# A nanobody against pyridoxamine 5'-phosphate oxidase

Target, pyridoxamine 5'-phosphate oxidase: MRGSDCLPYCERMAFDPSDVPAFVAFVRAEAQGVVATVSPSGAPEAALVGIAALDDGTLVFDTLVGSRKAENLRHDHRIAVVIGTDGAVSAQIDGFGTIVRGTLREEYGGAYNEQFPGSRALDPDFAVVVVRPAWVRVYDASATPARVTESRW

Starting nanobody, numbered sequentially along the chain: QVQLVESGGGLVQTGDSLRLSCAASGRTFSILAMGWFRQAPGKERELVAAIFWGTGRPYYADFAKGRFTISRDNAKNMLYLRMSSLKPEDTAVYYCAASSDLGTLTEEEDYAYWGQGTQVTVSS

A model of the two together, with the target as the first chain:
């Protein structure tokens, strides 16, 4: 019965940004977000990606090795992420993104593929990016006035 | 830019247990894996155990399996090594190490940050 309650959209509940398990559940339920990276000239650049979350709040996404996201992250590790783009609750994340290699790539890329069966994150043409959140802000537009809470991690 | 400080070493007897701790500070958001290495006098430094920081999955050198347990507390930025059934062969300086983007878990050159080490001495 509850599955049909998500039409046309599945609304997510607001959560305490310092509650890491709740953050992880929110990210896993949304499964995607917008990442913002910084170009070599300092320009902000944004793109939609699939996003996995690990139990400690670490985020993982993949991108083509030649993508602008990957090039930007090789230059500047700063990253911002927005999750929850189609509901009343969204999360804003500031953090640091690292393109991982070798055994770290296998482990973190494997964790991504577990959440996204059929993903080719470990194919040679893809980079695996690990995001460590430093700051999380929750915006809840279902409240009147809208409620904003945040936490530094 | 990450500082690592080990503690918990000391002199113990064969068969004893000991828990080592490592406190991480500084830019700890960059840590993606941590490990324990050891160096006995006149020997090369060798991996004891490592852990993927985000997933918590451990790796153990063969000599450590069944006797040692690596664990971490992400909230406190602490890494632990519980050592049991200690033998004189375990006598060494034990080092905490951290990595932020390396290719392998087992090679010391892939760890950018190191503690000063803590001495463990196991008497007969």
């Amino acid at each position: 019965m509850r599955g049909s309650d998500c039409l046309p959209y599945c609304e997510r509940m607001a959560f305490d940004p310092s509650d890491v398990p709740a953050f992880v559940a929110f990210v896993r339920a949304e499964a995607q977000g917008v990442v913002a990276t910084v170009s070599p000239s300092g320009a902000p650049e944004a793109a939609l990606v699939g996003i996995a979350a690990l139990d400690d709040g670490t985020l993982v996404f993949d991108t083509l090795v030649g993508s602008r996201k990957a090039e930007n992250l090789r230059h500047d590790h700063r990253i911002a992420v927005v999750i929850g783009t189609d509901g009343a609750v969204s999360a804003q994340i500031d953090g640091f993104g690292t393109i991982v290699r070798g055994t770290l790539r296998e482990e973190y890329g494997g964790a991504y593929n577990e959440q996204f069966p059929g993903s080719r994150a470990l194919d040679p043409d893809f980079a695996v990016v690990v995001v460590r959140p430093a700051w999380v802000r929750v915006y809840d537009a279902s409240a009147t006035p809208a409620r904003v809470t945040e936490s530094r991690w | 830019q990450v500082q690592l400080v080990e503690s918990g070493g000391g002199l113990v007897q064969t068969g004893d247990s000991l828990r080592l701790s490592c406190a991480a500070s500084g830019r700890t958001f960059s840590i993606l894996a941590m490990g324990w290495f050891r160096q006995a006098p006149g020997k090369e430094r060798e991996l004891v155990a490592a852990i993927f920081w985000g997933t918590g999955r451990p790796y153990y050198a063969d000599f450590a399996k069944g006797r040692f347990t690596i664990s971490r507390d992400n909230a406190k930025n602490m890494l632990y090594l519980r050592m049991s059934s200690l033998k004189p062969e375990d006598t060494a300086v034990y080092y905490c190490a951290a990595s932020s983007d390396l290719g392998t878990l087992t090679e010391e050159e892939d760890y950018a940050y190191w503690g000063q080490g803590t001495q463990v001495t196991v008497s007969s």

All structures and binding effects described here were computed, and none was measured.

## CDR2 and the target's helix

Step 1 changed binder Phe52 to Leu in CDR2 and Leu105 to Phe in CDR3. Phe52 had rested against the target's helical Thr103, Leu104 and Glu107, while Leu105 only grazed Thr103. This variant was predicted to fall far short of the starting design, which remained the template for further changes. No reliable bound structure emerged, and the loss could not be assigned to either change.

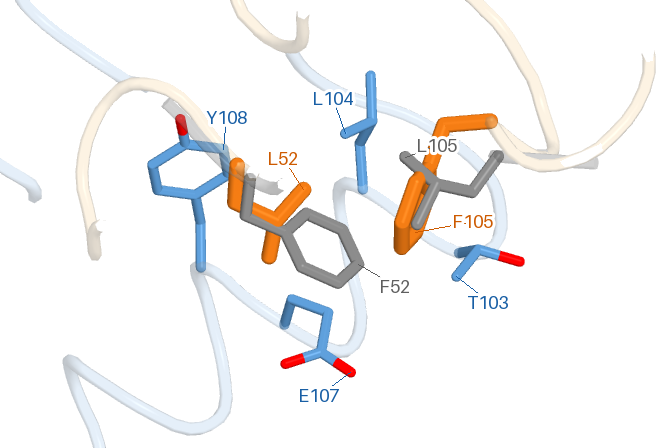
Phe52 to Leu and Leu105 to Phe near target Thr103, Leu104, Glu107 and Tyr108, with old side chains gray, new ones orange and target residues blue. Only one of the repeated predictions is pictured each time, with dashes for its possible hydrogen bonds; the description keeps to bonds found in a majority of the models.

Step 2 changed Trp53 to Ile in CDR2, where the large ring had made only glancing contact with target Asp56, Tyr108 and Arg132. Predicted binding came out stronger, and Ile53 entered the template. It brushed the same residues just as lightly, so the contacts did not explain the gain.

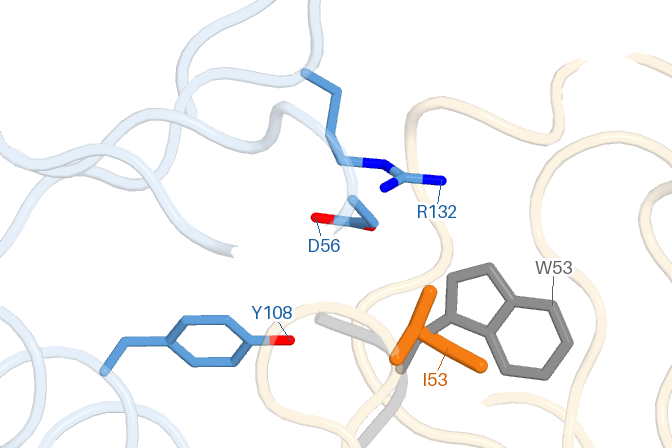
Trp53 to Ile near target Asp56, Tyr108 and Arg132.

Step 3 changed Phe52 to Leu alone, replacing the ring that lay across target Thr103, Leu104 and Glu107. The result was likely a poorer binder than the template and was set aside. Leu52 packed only against Glu107. Nearby hydrogen bonds rearranged, and binder Thr55 lost its bond to target Glu107. Leucine probably could not cover the helix as the broad, flat ring had.

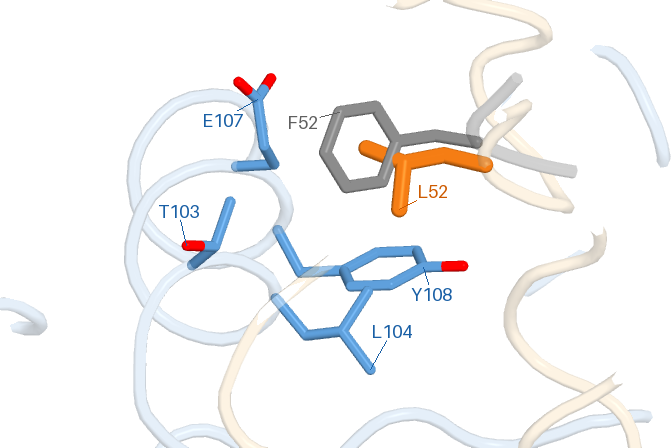
Phe52 to Leu beside target Thr103, Leu104, Glu107 and Tyr108.

Step 4 changed Thr55 to Ser in CDR2. The threonine had both hydrogen-bonded to target Glu107 and packed against it. The variant was predicted to bind far more weakly than the template and was dropped. The model found no dependable placement for it. Serine keeps the hydroxyl but lacks the methyl group, suggesting that threonine's packing or its restraint of the loop mattered.

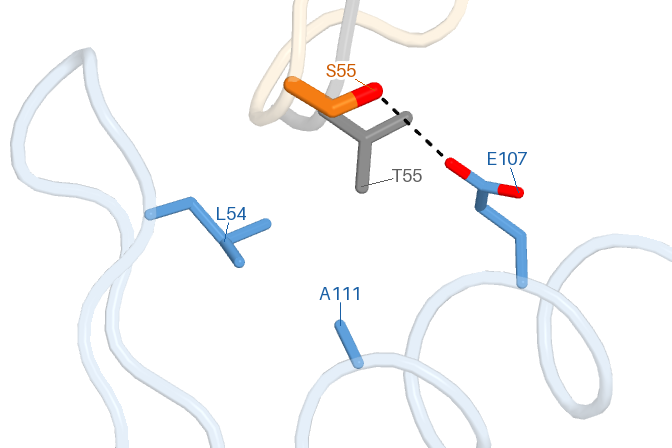
Thr55 to Ser near target Leu54, Glu107 and Ala111.

Step 5 combined Phe52 to Leu with Thr104 to Arg in CDR3. Binder Phe52 had covered the target helix, and binder Thr104 had lightly touched target Thr103. Computed binding came out far weaker, and neither change was kept. The complex could not be modelled with confidence. Since Leu52 alone had cost less on the same template, the long, charged Arg104 probably added to the loss.

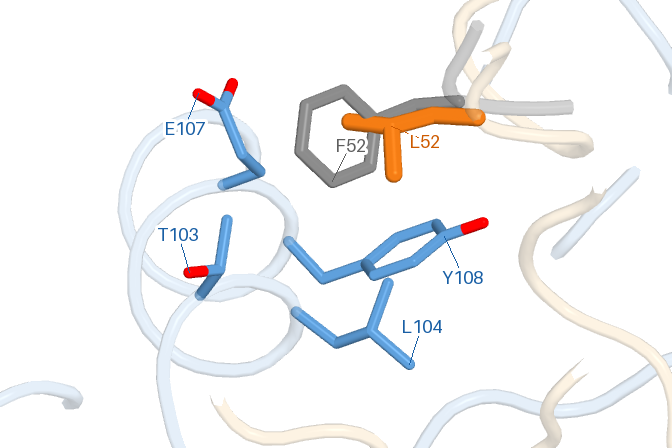
Phe52 to Leu, one of this step's changes, with target Thr103, Leu104, Glu107 and Tyr108.

## The surface from target Phe96 to Glu107

Step 6 changed Ser30 to Glu in CDR1 and Asp110 to Glu in CDR3. Neither original residue had a lasting contact with the target. The pair gave what was likely a better binder, and both joined the template. Glu30 still had no stable partner, but Glu110 formed a salt bridge with target Arg101, and binder Leu102 settled against target Leu104. Glutamate's extra methylene plausibly brought the charge within reach, although neither change was tried alone.

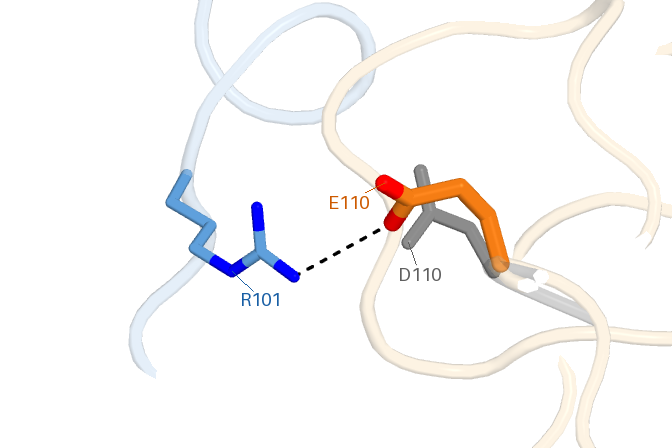
Asp110 to Glu with target Arg101.

Step 7 changed Ala33 to Val in CDR1 and Asp101 to Asn in CDR3. Ala33 had just reached target Leu104, while Asp101 had packed against target Arg101 and formed a salt bridge with it. The variant was predicted to outperform the template and replaced it.

Val33 now packed against target Leu104. Asn101 gave up the salt bridge, lay against target Thr98 and hydrogen-bonded to the backbone of target Ile99. In CDR2, Gly54 switched its backbone hydrogen bond from target Tyr108 to Asp56, and Thr55 gained packing against Tyr108. Valine offers more nonpolar surface than alanine, and an amide can donate a hydrogen bond where a carboxylate cannot, so either change could have helped.

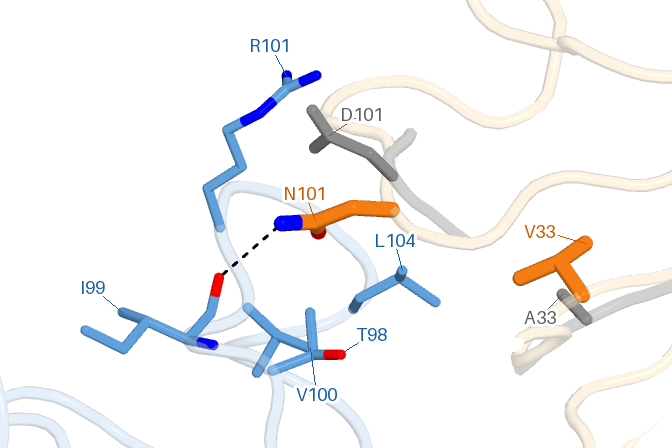
Asp101 to Asn and Ala33 to Val with target Thr98, Ile99, Arg101 and Leu104.

Step 8 changed Arg27 to Tyr in CDR1 and Phe52 to His. Arg27 had skimmed target Phe96, and Phe52 had spanned target Thr103, Leu104 and Glu107. Modelled binding came out far weaker, so the template stood. Tyr27 found no consistent contact, and His52, like leucine before it, packed only against Glu107. That parallel suggested the helix needed a large nonpolar ring, though Tyr27 may have contributed.

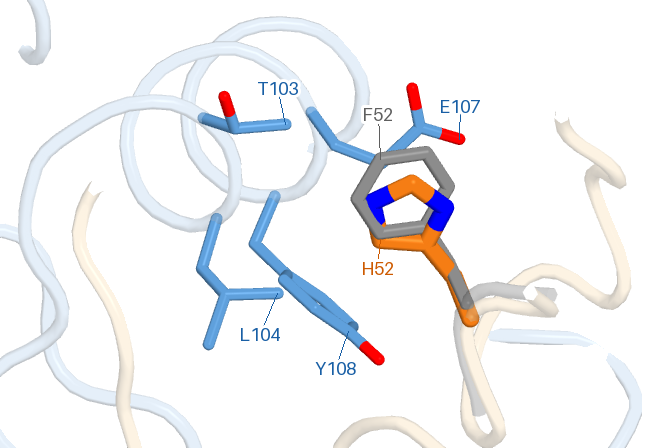
Phe52 to His beside target Thr103, Leu104, Glu107 and Tyr108.

Step 9 changed Ile53 to Val and Asn101 to Phe. By then, the backbone of Ile53 was hydrogen-bonded to target Tyr108, while Asn101 engaged target Thr98 and Ile99. This was likely a poorer binder and was not kept. Val53 preserved the backbone bond, but Phe101 merely brushed target Ile99 and Leu104, and binder Glu110 lost its salt bridge. Losing the amide was a plausible cause, though the changes were not separated.

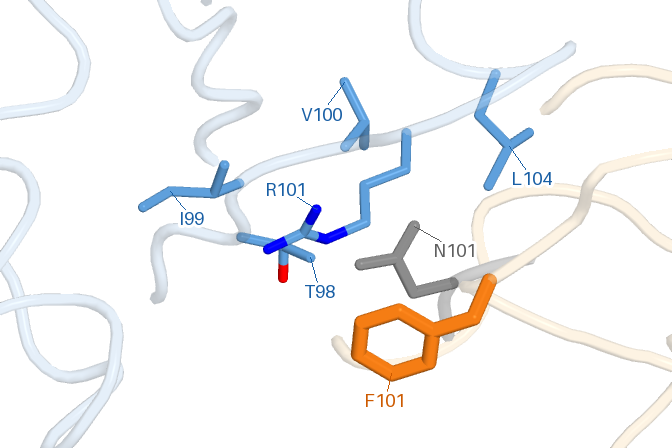
Asn101 to Phe near target Thr98, Ile99, Arg101 and Leu104.

Step 10 changed Asn101 to Tyr and Leu102 to Val, both in CDR3. The asparagine had bonded to the backbone of target Ile99, and the leucine had leaned on target Leu104. The variant was predicted to underperform the template and was discarded. Tyr101 packed against target His77 and Thr98 and hydrogen-bonded to His77 and, through backbone, to Arg101, but the Ile99 bond was gone. The shorter Val102 hardly reached target Leu104. The new contacts apparently did not repay those lost.

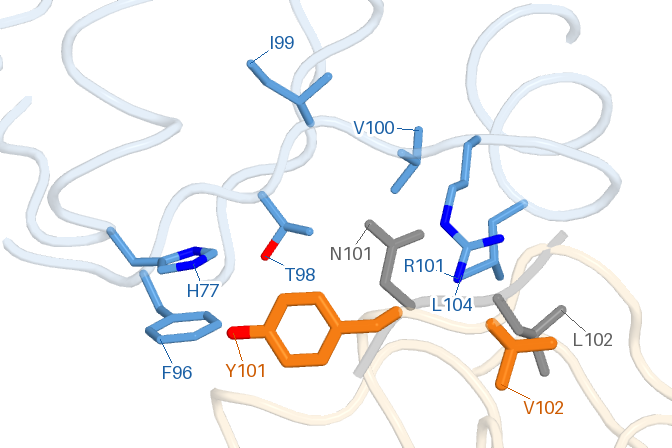
Asn101 to Tyr and Leu102 to Val with target His77, Thr98, Ile99, Arg101 and Leu104.

Step 11 changed Leu105 to Pro, at a CDR3 position that now packed against target Thr103. Predicted binding came out weaker, and leucine stayed. Pro105 kept that contact, but binder Leu32 came away from target Leu104, and the CDR2 hydrogen bonds shifted. Proline's rigid backbone may have altered how the whole nanobody sat.

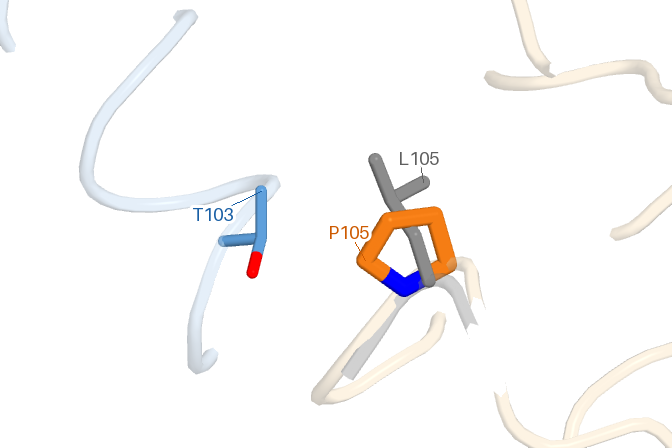
Leu105 to Pro beside target Thr103.

## The CDR2 turn and the middle of CDR3

Step 12 changed Gly54 to Asp in CDR2, where the glycine had formed a backbone hydrogen bond with target Asp56. The result was likely a far poorer binder and was dropped. It yielded no trustworthy complex. Repulsion from Asp56 was possible, but so was a simple lack of room for a side chain.

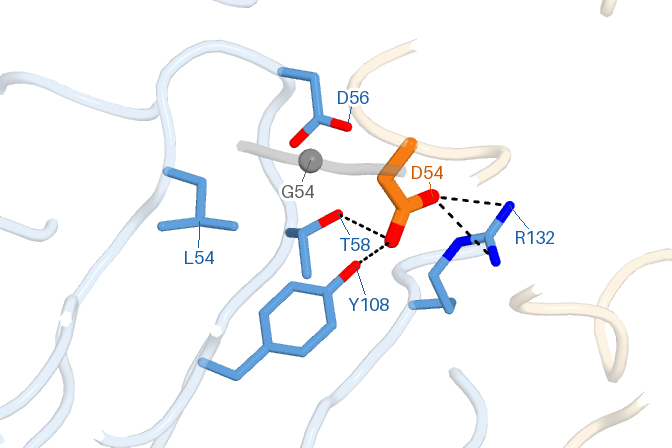
Gly54 to Asp near target Leu54, Asp56, Thr58, Tyr108 and Arg132.

Step 13 changed Gly103 to Ser in CDR3. This glycine had held target Thr103 through backbone hydrogen bonds. The variant was predicted to roughly match the template, which was left unchanged. Ser103 kept those bonds and added one to target Arg101, while binder Thr55 lost its packing against target Tyr108. A small side chain seemed to fit, but the extra bond brought no net gain.

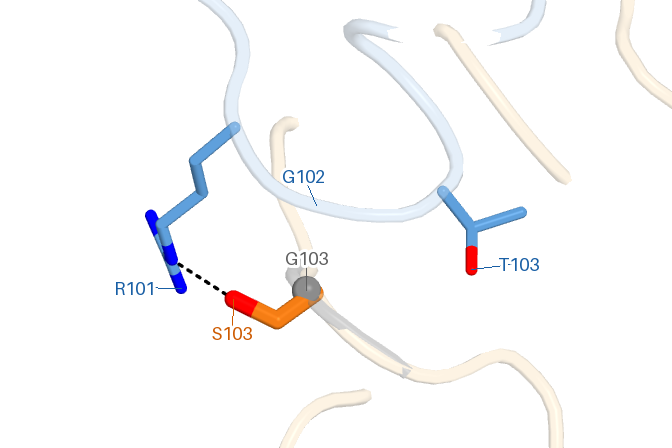
Gly103 to Ser with target Arg101, Gly102 and Thr103.

Step 14 changed Gly103 to Val and Leu105 to Gln. Both had engaged target Thr103, the glycine through its backbone and the leucine by packing. Computed binding came out weaker, and neither was retained. Val103 kept the backbone bonds and pressed against target Arg101 and Gly102, while Gln105 traded packing for a hydrogen bond to Thr103. Binder Ile53 and Thr55 lost their contacts with target Tyr108. Added bulk or lost nonpolar contact could each have been responsible.

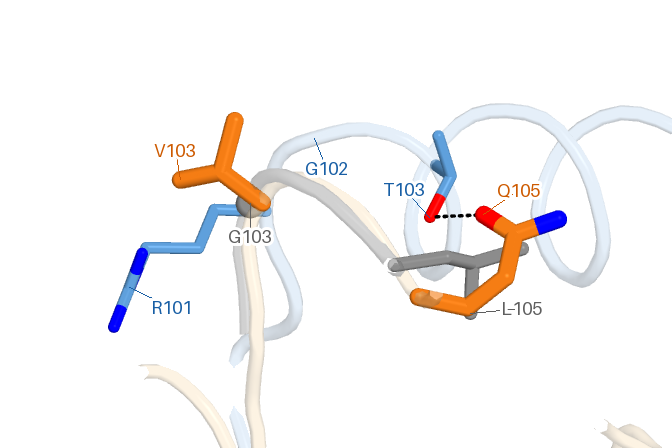
Gly103 to Val and Leu105 to Gln with target Arg101, Gly102 and Thr103.

Step 15 changed Gly54 to Lys, at the CDR2 position whose backbone bonded to target Asp56. This was likely a far poorer binder, and glycine stayed. No convincing bound arrangement was found. With opposite charges faring equally badly, the position probably required glycine's small size or its backbone freedom.

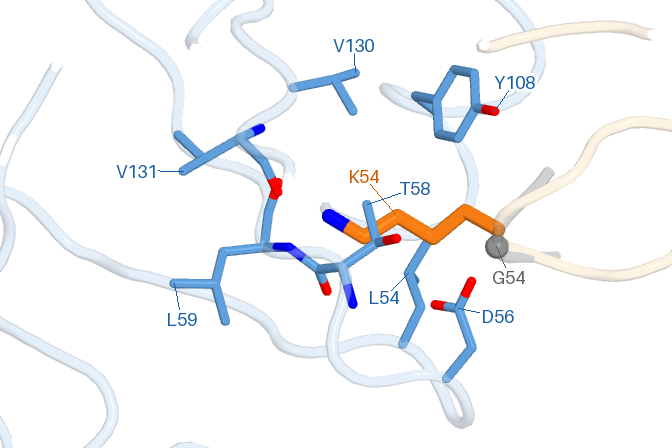
Gly54 to Lys, laid onto the template's pose, near target Leu54, Asp56, Thr58, Tyr108 and Val130.

Step 16 changed Ile53 to Leu and Leu102 to Arg. Ile53 had made a backbone hydrogen bond to target Tyr108, and Leu102 had packed against target Leu104. The variant was predicted to trail the template by a wide margin and was set aside. Leu53 lost the bond, and Arg102 gave up the nonpolar contact while bringing its positive charge close to target Arg101. Repulsion probably hurt, though the share due to Leu53 was unknown.

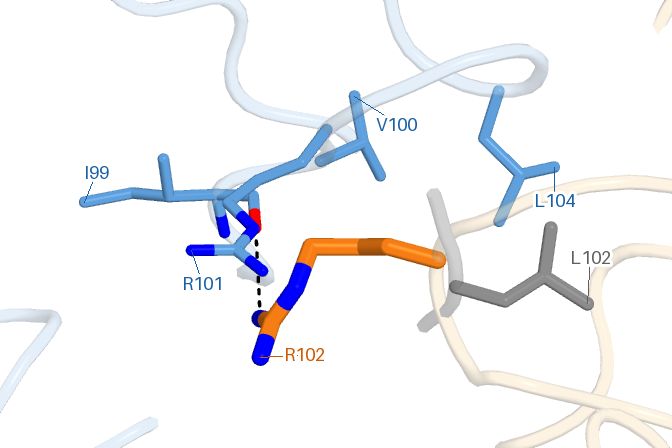
Leu102 to Arg near target Ile99, Val100, Arg101 and Leu104.

## The rim of the interface

Step 17 changed Ser100 to Asn in CDR3, where the serine had only skimmed target Thr98. Predicted binding came out about equal, and the template kept serine. Asn100 touched Thr98 just as faintly, consistent with a peripheral position that accepted either small polar residue.

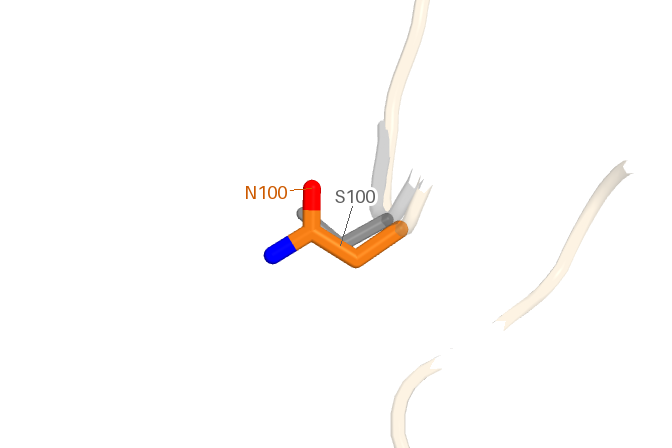
Ser100 to Asn, with no target residue close enough to be drawn.

Step 18 changed Ile31 to Asp in CDR1. In the template, the isoleucine made only slight contact with target Arg132. The result was likely a far poorer binder and was not kept. Asp31 formed no salt bridge with Arg132, while binder Gly54 lost its bond to target Asp56 and Thr55 its packing against Tyr108. The direct contacts did not explain so large a loss, but isoleucine may have supported the shape of the loops.

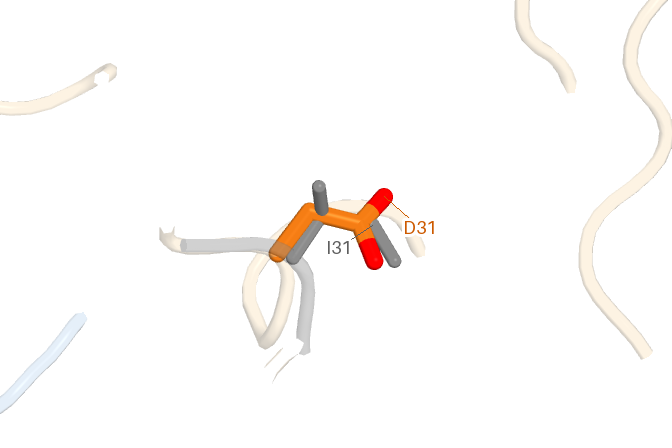
Ile31 to Asp, with no target residue near enough to appear.

## What the target wants from a binder

The best design was the template from step 7, carrying Ser30 to Glu, Ala33 to Val, Trp53 to Ile, Asp101 to Asn and Asp110 to Glu. It was predicted to bind far better than the starting nanobody, with a confidently modelled interface.

Its sequence: QVQLVESGGGLVQTGDSLRLSCAASGRTFEILVMGWFRQAPGKERELVAAIFIGTGRPYYADFAKGRFTISRDNAKNMLYLRMSSLKPEDTAVYYCAASSNLGTLTEEEEYAYWGQGTQVTVSS

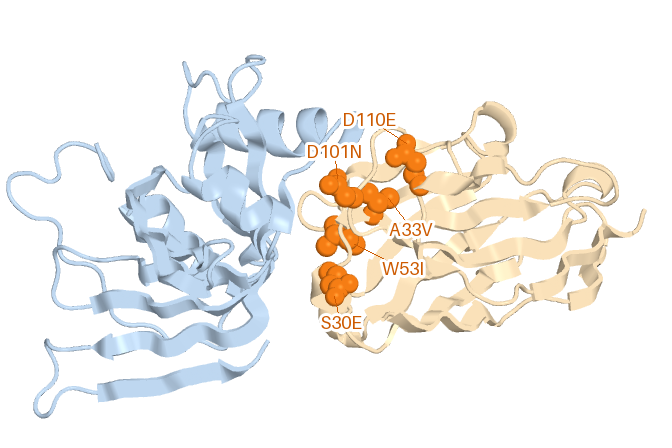
The whole final complex, with the target pale blue, the binder pale orange and the side chains that differ from the start as orange spheres.

The predictions favored nonpolar cover around target Leu104, supplied by binder Leu32, Val33, Phe52 and Leu102. Phenylalanine was preferred at position 52, where it spanned the helix. Binder Leu32 also reached target Thr98, Val130 and Arg132, and Phe29 lay against target Phe96, although neither was varied.

In CDR2, the models favored Ile53 over tryptophan, glycine at 54, and threonine at 55 to both bond to and pack against target Glu107, which also formed a salt bridge with binder Arg57. In CDR3, they favored glycine or serine at 103 and leucine at 105 against target Thr103. An amide at binder position 101 for the target's Ile99 backbone and a glutamate at 110 for target Arg101 also appeared suitable, though each arrived with another change.

The predictions argued against smaller side chains at binder positions 52 and 55, charged ones at 54, aspartate at 31 and proline at 105. Aromatic rings at 101 and arginine at 102 or 104 also looked best avoided, on the less certain evidence of paired changes.